# A nanobody against a Bacteroidota acyl-CoA thioesterase

The binder covers a patch of β-strands and neighbouring loops on an acyl-CoA thioesterase from a Bacteroidota bacterium, a surface mixing hydrophobic, polar and charged side chains. All structures and binding outcomes here come from computation, and none has been measured.

Target sequence: MDENLSYSYSFTVSPGDIDELGHVNNVVYVQWIQDAAVKHWNKIAPEDVKKNFVWVIARHEIDYKRPAKLNDELLIQTRVLTAGAVNSERLVQIFRKNDMKLLVESKTNWIMVDALSHRPARIPDVVKEVFLGQDQA

Starting nanobody: QVQLQESGGGLVQPGGSLRLSCIASGRTSGILAQGWFRQVPGKERTFVSGILLLTGTTYYVNSVKGRFTISRDRAKNTVYLQMNSLKPEDTAVYYCAATDRYPLDLYWGQGTQVTVSS

Here is the predicted structure of the unmutated complex.
Amino acid sequence: MDENLSYSYSFTVSPGDIDELGHVNNVVYVQWIQDAAVKHWNKIAPEDVKKNFVWVIARHEIDYKRPAKLNDELLIQTRVLTAGAVNSERLVQIFRKNDMKLLVESKTNWIMVDALSHRPARIPDVVKEVFLGQDQA
Amino acid sequence: QVQLQESGGGLVQPGGSLRLSCIASGRTSGILAQGWFRQVPGKERTFVSGILLLTGTTYYVNSVKGRFTISRDRAKNTVYLQMNSLKPEDTAVYYCAATDRYPLDLYWGQGTQVTVSS
Repeated sequence: MDENLSYSYSFTVSPGDIDELGHVNNVVYVQWIQDAAVKHWNKIAPEDVKKNFVWVIARHEIDYKRPAKLNDELLIQTRVLTAGAVNSERLVQIFRKNDMKLLVESKTNWIMVDALSHRPARIPDVVKEVFLGQDQA
Repeated sequence: QVQLQESGGGLVQPGGSLRLSCIASGRTSGILAQGWFRQVPGKERTFVSGILLLTGTTYYVNSVKGRFTISRDRAKNTVYLQMNSLKPEDTAVYYCAATDRYPLDLYWGQGTQVTVSS
């Protein structure tokens, strides 16, 4: 199911994203990066997996290449790059529609955690299959 | 190090169709997005359509939605712009463009003229 390996959507920079100086607040970019991962996970992950496991962030690596402005139309795309025993690396890229320029690129290390024990949990094989797919061929 | 080459422009009557092609060569593995811009003399280049290569997501400026379709052939490293129901206001030089991870600017083709006139 190659269409599920990656995820994208568009959104518009709103007044709530802009600080008092007219710039997108740095925390807003982090929120957008996390939102992309959550939306992709919620769309694809099996329901029983979502009930038993949660993800926590261990590390963000974020390259701020160009700023976004109020009313910019943005496109965000994301996919899982790797998955180990308990951790997974996710790519997020944010583009501006009207000039095709890359604004932000990030890699985030996520750790799967058992929802009840709060300890790191082994990523189920079904999760690796649906998010990395190419290894199943 | 990416080279883009457009083809398929020409003269067409209003309501007609053209298909533009853009062949990418060189270090193409780093390309994240490809698309089309157009330029009318005396004005800046403006966005027409794009495709995100990771997801295949396509997007368009409002004035061409429903008339233009962007697509790609991964095996040929080629992006197409199918332009239907052409109008005189579509007359422009069309440029293929590509975005990579390390952009100071986009990669650009040399442009192909599209003229819609009776």

Residues are numbered sequentially along each chain, without an antibody numbering scheme. Substitutions are always in the binder, and each mutant is compared with the parent sequence, the best design up to that point.

## The CDR2 tip

Q: Binder Leu54 lies against target Gln77 and Arg79, while Gly56 makes no lasting contact. What does L54M/G56S do?

A: It is predicted to bind more tightly and becomes the parent sequence. Met54 keeps both contacts and adds target Ser6, whereas Ser56 finds no stable partner. Methionine's flexible reach may help, though the substitutions are not tested separately.

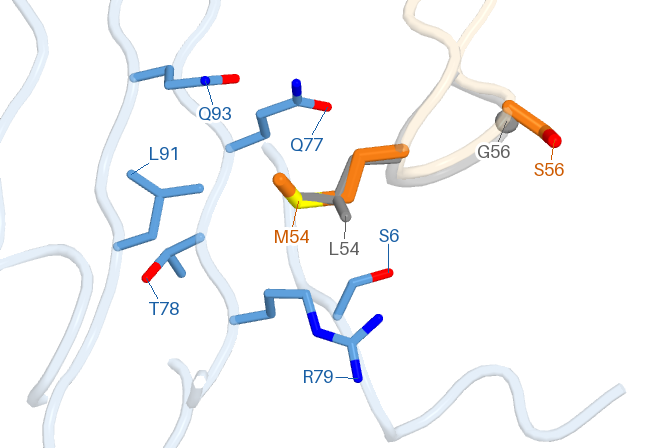
L54M/G56S near target Ser6, Gln77 and Arg79, with old side chains gray, new ones orange and target residues blue. Only one of the repeated predictions is pictured each time, with dashes for its possible hydrogen bonds; the text goes by what most predictions agree on, which may be fewer bonds.

## CDR1 and the surrounding contacts

Q: Binder Gly35 only grazes target Met100. How does G35P fare?

A: It scores far below the parent sequence. Pro35 and binder Leu52 now meet Met100, but binder Phe37 and Leu106 lose it. The rigid ring probably disturbs the packing around this methionine.

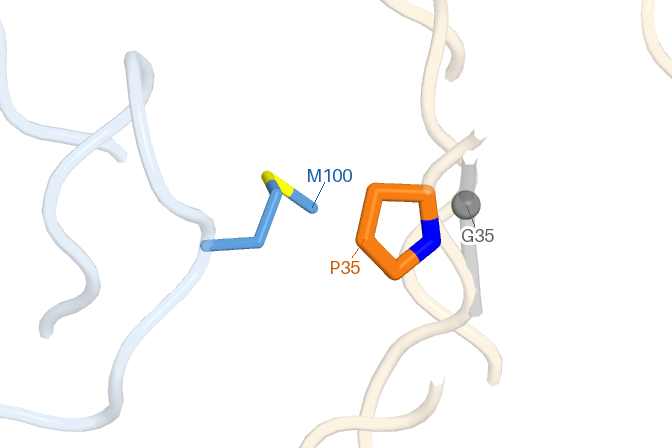
G35P beside target Met100.

Q: What if G35N puts a polar side chain at that same glancing contact?

A: This is expected to reduce affinity. Asn35 presses on target Met100, which again loses binder Phe37 and Leu106, and binder Leu52 leaves target Leu75. The shared losses suggest crowding rather than a problem unique to proline.

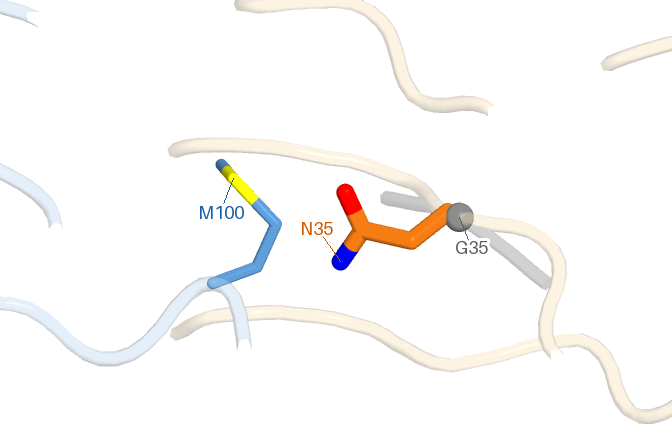
G35N beside target Met100.

Q: Binder Leu32 rests on target Gln93 and Phe95. Binder Arg101 forms a salt bridge with target Glu105 and a backbone hydrogen bond to Lys65. What follows from L32F/R101W?

A: The mutant is predicted to bind far more weakly, and it cannot be placed reliably. Tryptophan cannot supply the salt bridge and phenylalanine adds bulk, so either could be responsible.

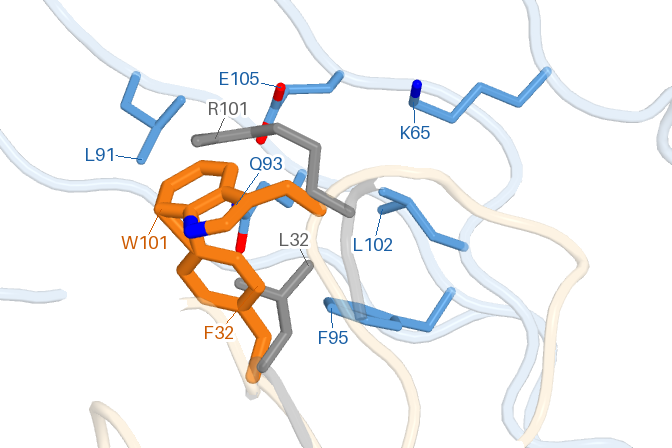
L32F/R101W overlaid on the earlier pose, near target Gln93, Phe95 and Glu105.

Q: Binder Gln34, like Gly35, just brushes target Met100. How does Q34K/G35P compare?

A: It is expected to be a much weaker binder. Lys34 has no persistent contact, and Pro35 again takes Met100 from binder Phe37 and Leu106. Binder Arg101 also loses its bond to target Lys65. Proline alone does similar damage, so lysine's effect is unclear.

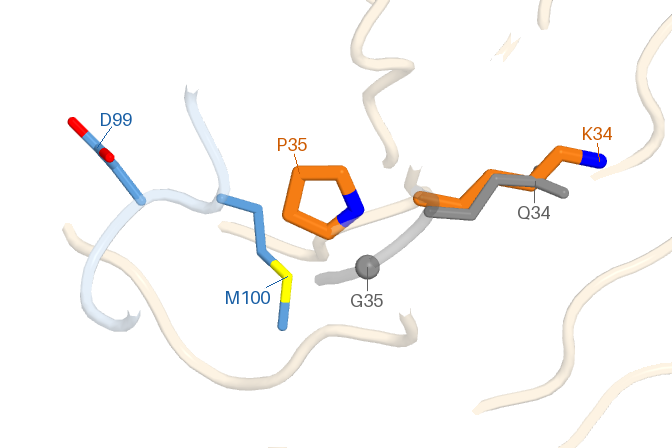
Q34K/G35P near target Asp99 and Met100.

## CDR2 along the strands

Q: Binder Thr57 hydrogen-bonds to target Ser8, and Tyr59 lies on target Leu75 and Lys97. What is the effect of T57V/Y59I?

A: The pair is predicted to destabilize the complex. Ile59 keeps tyrosine's partners, but Val57 trades the hydrogen bond for contact with Leu75. Binder Leu32 also loses target Gln93, and Phe37 loses Met100. Removing the threonine hydroxyl is one plausible cost.

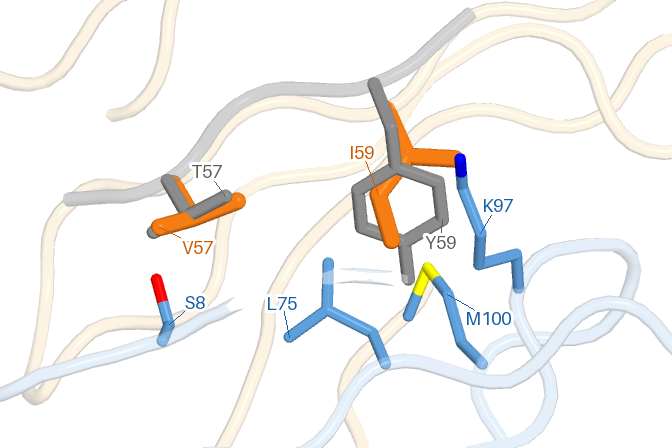
T57V/Y59I near target Ser8, Leu75 and Lys97.

Q: Binder Leu52 spans target Leu75, Gln77 and Phe95, and Thr57 bonds to target Ser8. What happens with L52G/T57N?

A: It scores far below the parent sequence, with no dependable binding pose. Glycine probably leaves a gap over the hydrophobic patch, although Asn57 may contribute.

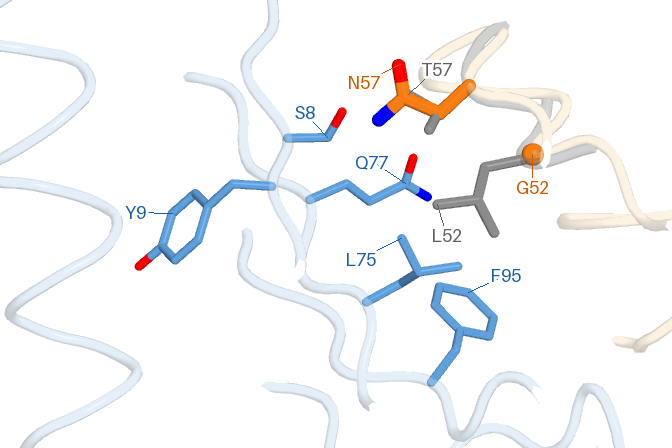
L52G/T57N superposed on the earlier pose, near target Ser8, Leu75, Gln77 and Phe95.

Q: Binder Thr55 touches target Ser6 and Ser8 and hydrogen-bonds to Gln77. The backbone of binder Leu104 bonds to target Arg66. How does T55S/L104I fare?

A: These conservative substitutions are expected to reduce affinity sharply, and the pose is uncertain. Isoleucine's branching near the backbone might distort CDR3, but no contacts are available to confirm this.

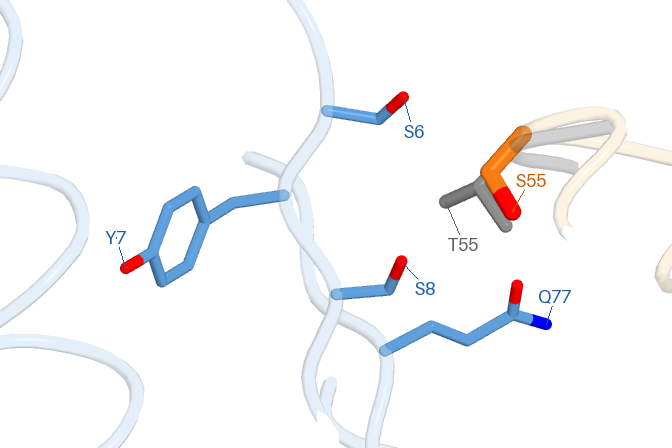
T55S overlaid on the earlier pose, near target Ser6, Ser8 and Gln77.

## CDR1 and CDR3

Q: Binder Gly35 skims target Met100, and the Leu104 backbone holds target Arg66. What does G35D/L104W do?

A: Much weaker binding is predicted, with no reliable placement. Aspartate would put a charge in an apparently cramped, hydrophobic spot, and tryptophan could also disturb CDR3.

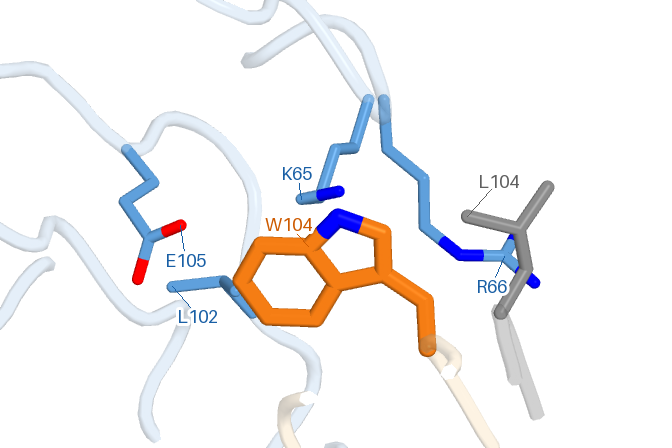
L104W superposed on the earlier pose, near target Lys65 and Arg66.

Q: Binder Leu32 contacts target Gln93 and Phe95, and Gly35 sits at the edge of target Met100. What about L32V/G35V?

A: This is predicted to destabilize the complex greatly, and no convincing pose emerges. Crowding by Val35 would fit the other mutants at that position, but Val32 cannot be excluded.

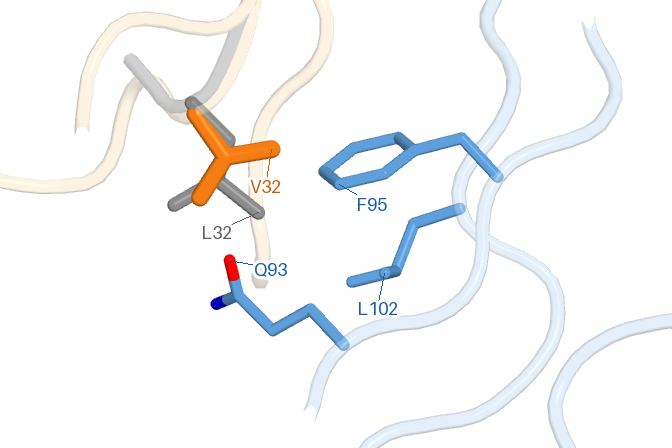
L32V near target Gln93, Phe95 and Leu102.

Q: L32S alone shortens the side chain lying on target Gln93 and Phe95. What results?

A: Predicted affinity is about unchanged, and the parent sequence stays. Ser32 loses Gln93 but keeps Phe95, which binder Ala33 now touches too, perhaps compensating. Leucine's bulk seems dispensable, which points toward Val35 in the previous mutant.

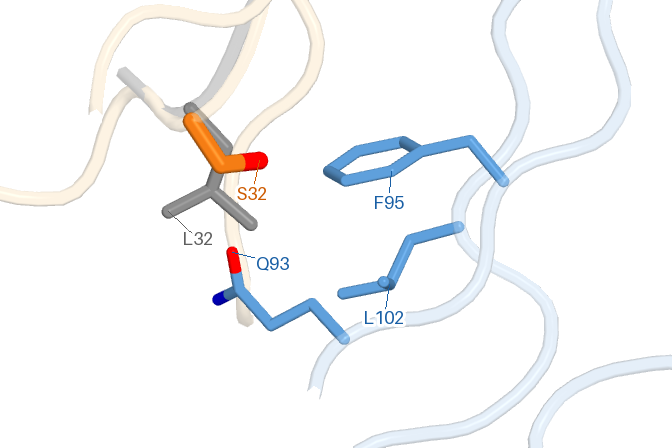
L32S near target Gln93, Phe95 and Leu102.

Q: In the current parent sequence, binder Asp105 makes only marginal contact with target Arg66 and Lys101. What does D105E change?

A: It is expected to enhance affinity and is carried forward. The binder's new Glu105 forms a salt bridge with target Lys101. The extra methylene likely brings the carboxylate within easier reach.

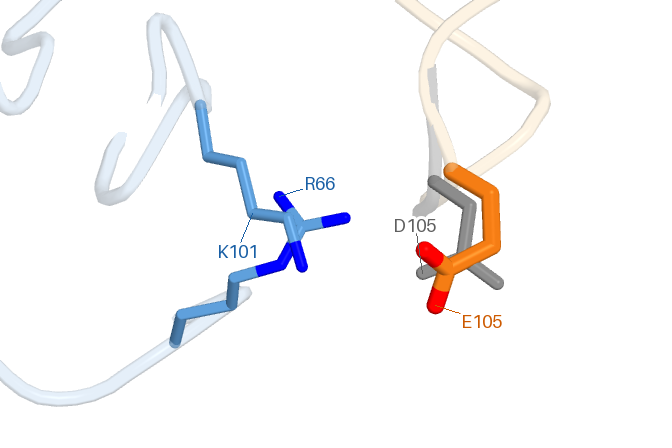
D105E near target Arg66 and Lys101.

## The CDR2 and CDR3 loops

Q: Binder Thr55 contacts target Ser6, Ser8 and Gln77, while Pro103 now has no consistent partner. How does T55S/P103Y compare?

A: It scores above the parent sequence and replaces it. Ser55 keeps the hydrogen bond to Gln77 and adds a backbone one, while Tyr103 makes no lasting contact. Serine may let the loop settle closer, though tyrosine could act indirectly. Its tolerance here casts suspicion on L104I in the earlier T55S/L104I mutant.

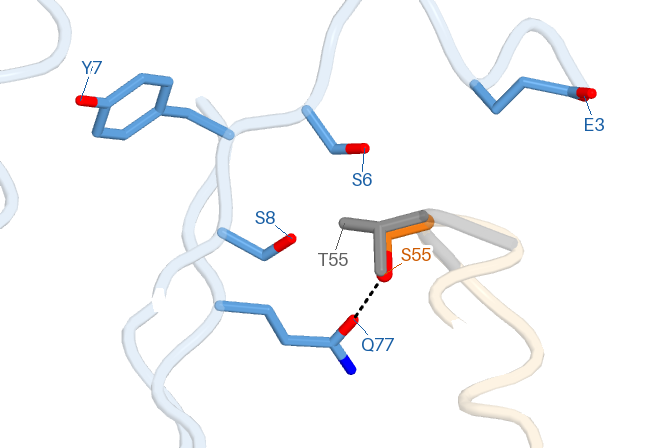
T55S near target Ser6, Ser8 and Gln77.

Q: Binder Arg101 pairs with target Glu105 and bonds through its backbone to Lys65. What is the effect of R101K?

A: It scores about level with the parent sequence, which is retained. The lysine keeps the salt bridge, loses the backbone bond and approaches the like-charged target Lys107. Preserving the positive charge may be what matters most.

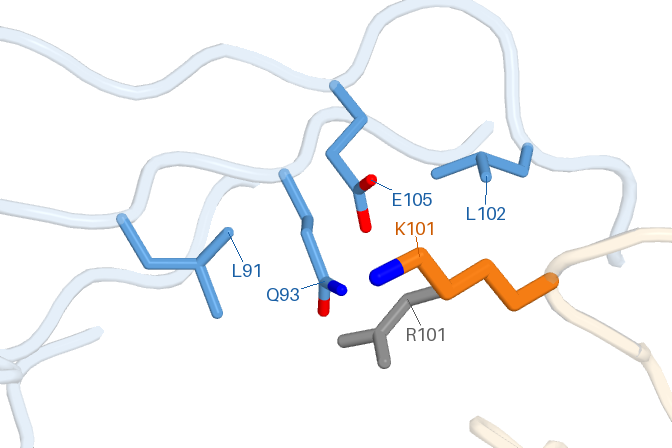
R101K near target Leu102 and Glu105.

Q: Binder Leu52 covers target Leu75, Gln77 and Phe95, and Tyr59 covers Leu75 and Lys97. What follows from L52I/Y59N?

A: The mutant is expected to be a far weaker binder. Ile52 loses Gln77 and Asn59 loses Leu75. Binder Ser55 also gives up its backbone bond, and Thr99 leaves target Phe95. Together, the changed shape and lost ring probably loosen packing on the strands.

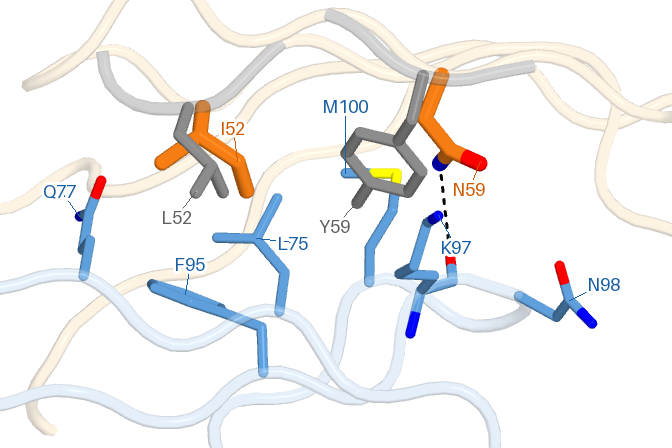
L52I/Y59N near target Leu75, Gln77, Phe95 and Lys97.

Q: Binder Gln34 scarcely reaches target Met100, while Met54 stretches across target Ser6, Gln77, Thr78 and Arg79. What does Q34V/M54S do?

A: It is predicted to bind more weakly. Val34 remains peripheral, and Ser54 exchanges broad packing for a hydrogen bond to Ser6, probably a poor trade. Binder Thr99 also loses its bond to the target Met100 backbone.

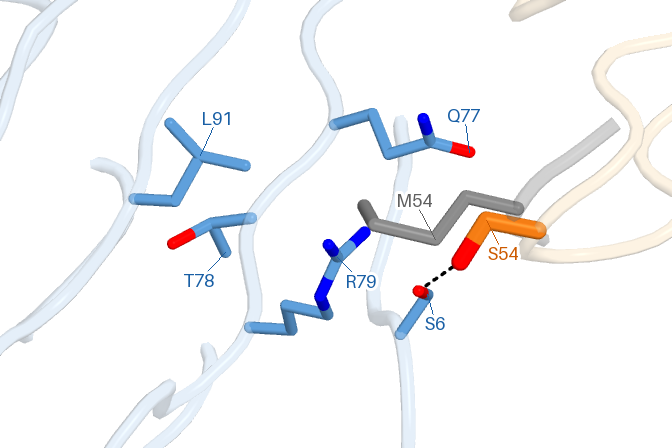
M54S near target Ser6, Gln77, Thr78 and Arg79.

## The whole interface

The best design carries L54M/T55S/G56S/P103Y/D105E. It has a confidently modelled interface and is predicted to bind far more tightly than the starting nanobody.

Final sequence: QVQLQESGGGLVQPGGSLRLSCIASGRTSGILAQGWFRQVPGKERTFVSGILLMSSTTYYVNSVKGRFTISRDRAKNTVYLQMNSLKPEDTAVYYCAATDRYYLELYWGQGTQVTVSS

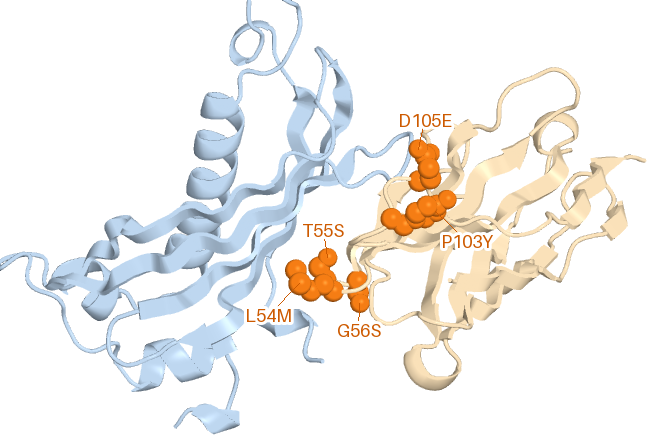
The final complex, with the target pale blue, the binder pale orange and side chains that differ from the start as orange spheres.

On the target's strands, the predictions favor binder Leu52 and Tyr59 over Leu75 and its neighbours, and a long, flexible Met54 across Gln77 and Arg79. Small hydroxyl side chains at binder positions 55 and 57 suit target Gln77 and Ser8. Position 32 accepts leucine or serine.

Around target Met100, they favor glycine at binder position 35, leaving room for binder Phe37 and Leu106. In CDR3, they favor a positive residue at 101 facing target Glu105, and glutamate at 105 reaching target Lys101.

They argue most clearly against adding a side chain at binder position 35. Replacing binder Leu52, Thr57, Tyr59 or Leu104, or shortening Met54, also looks unfavorable, although that evidence comes only from paired substitutions.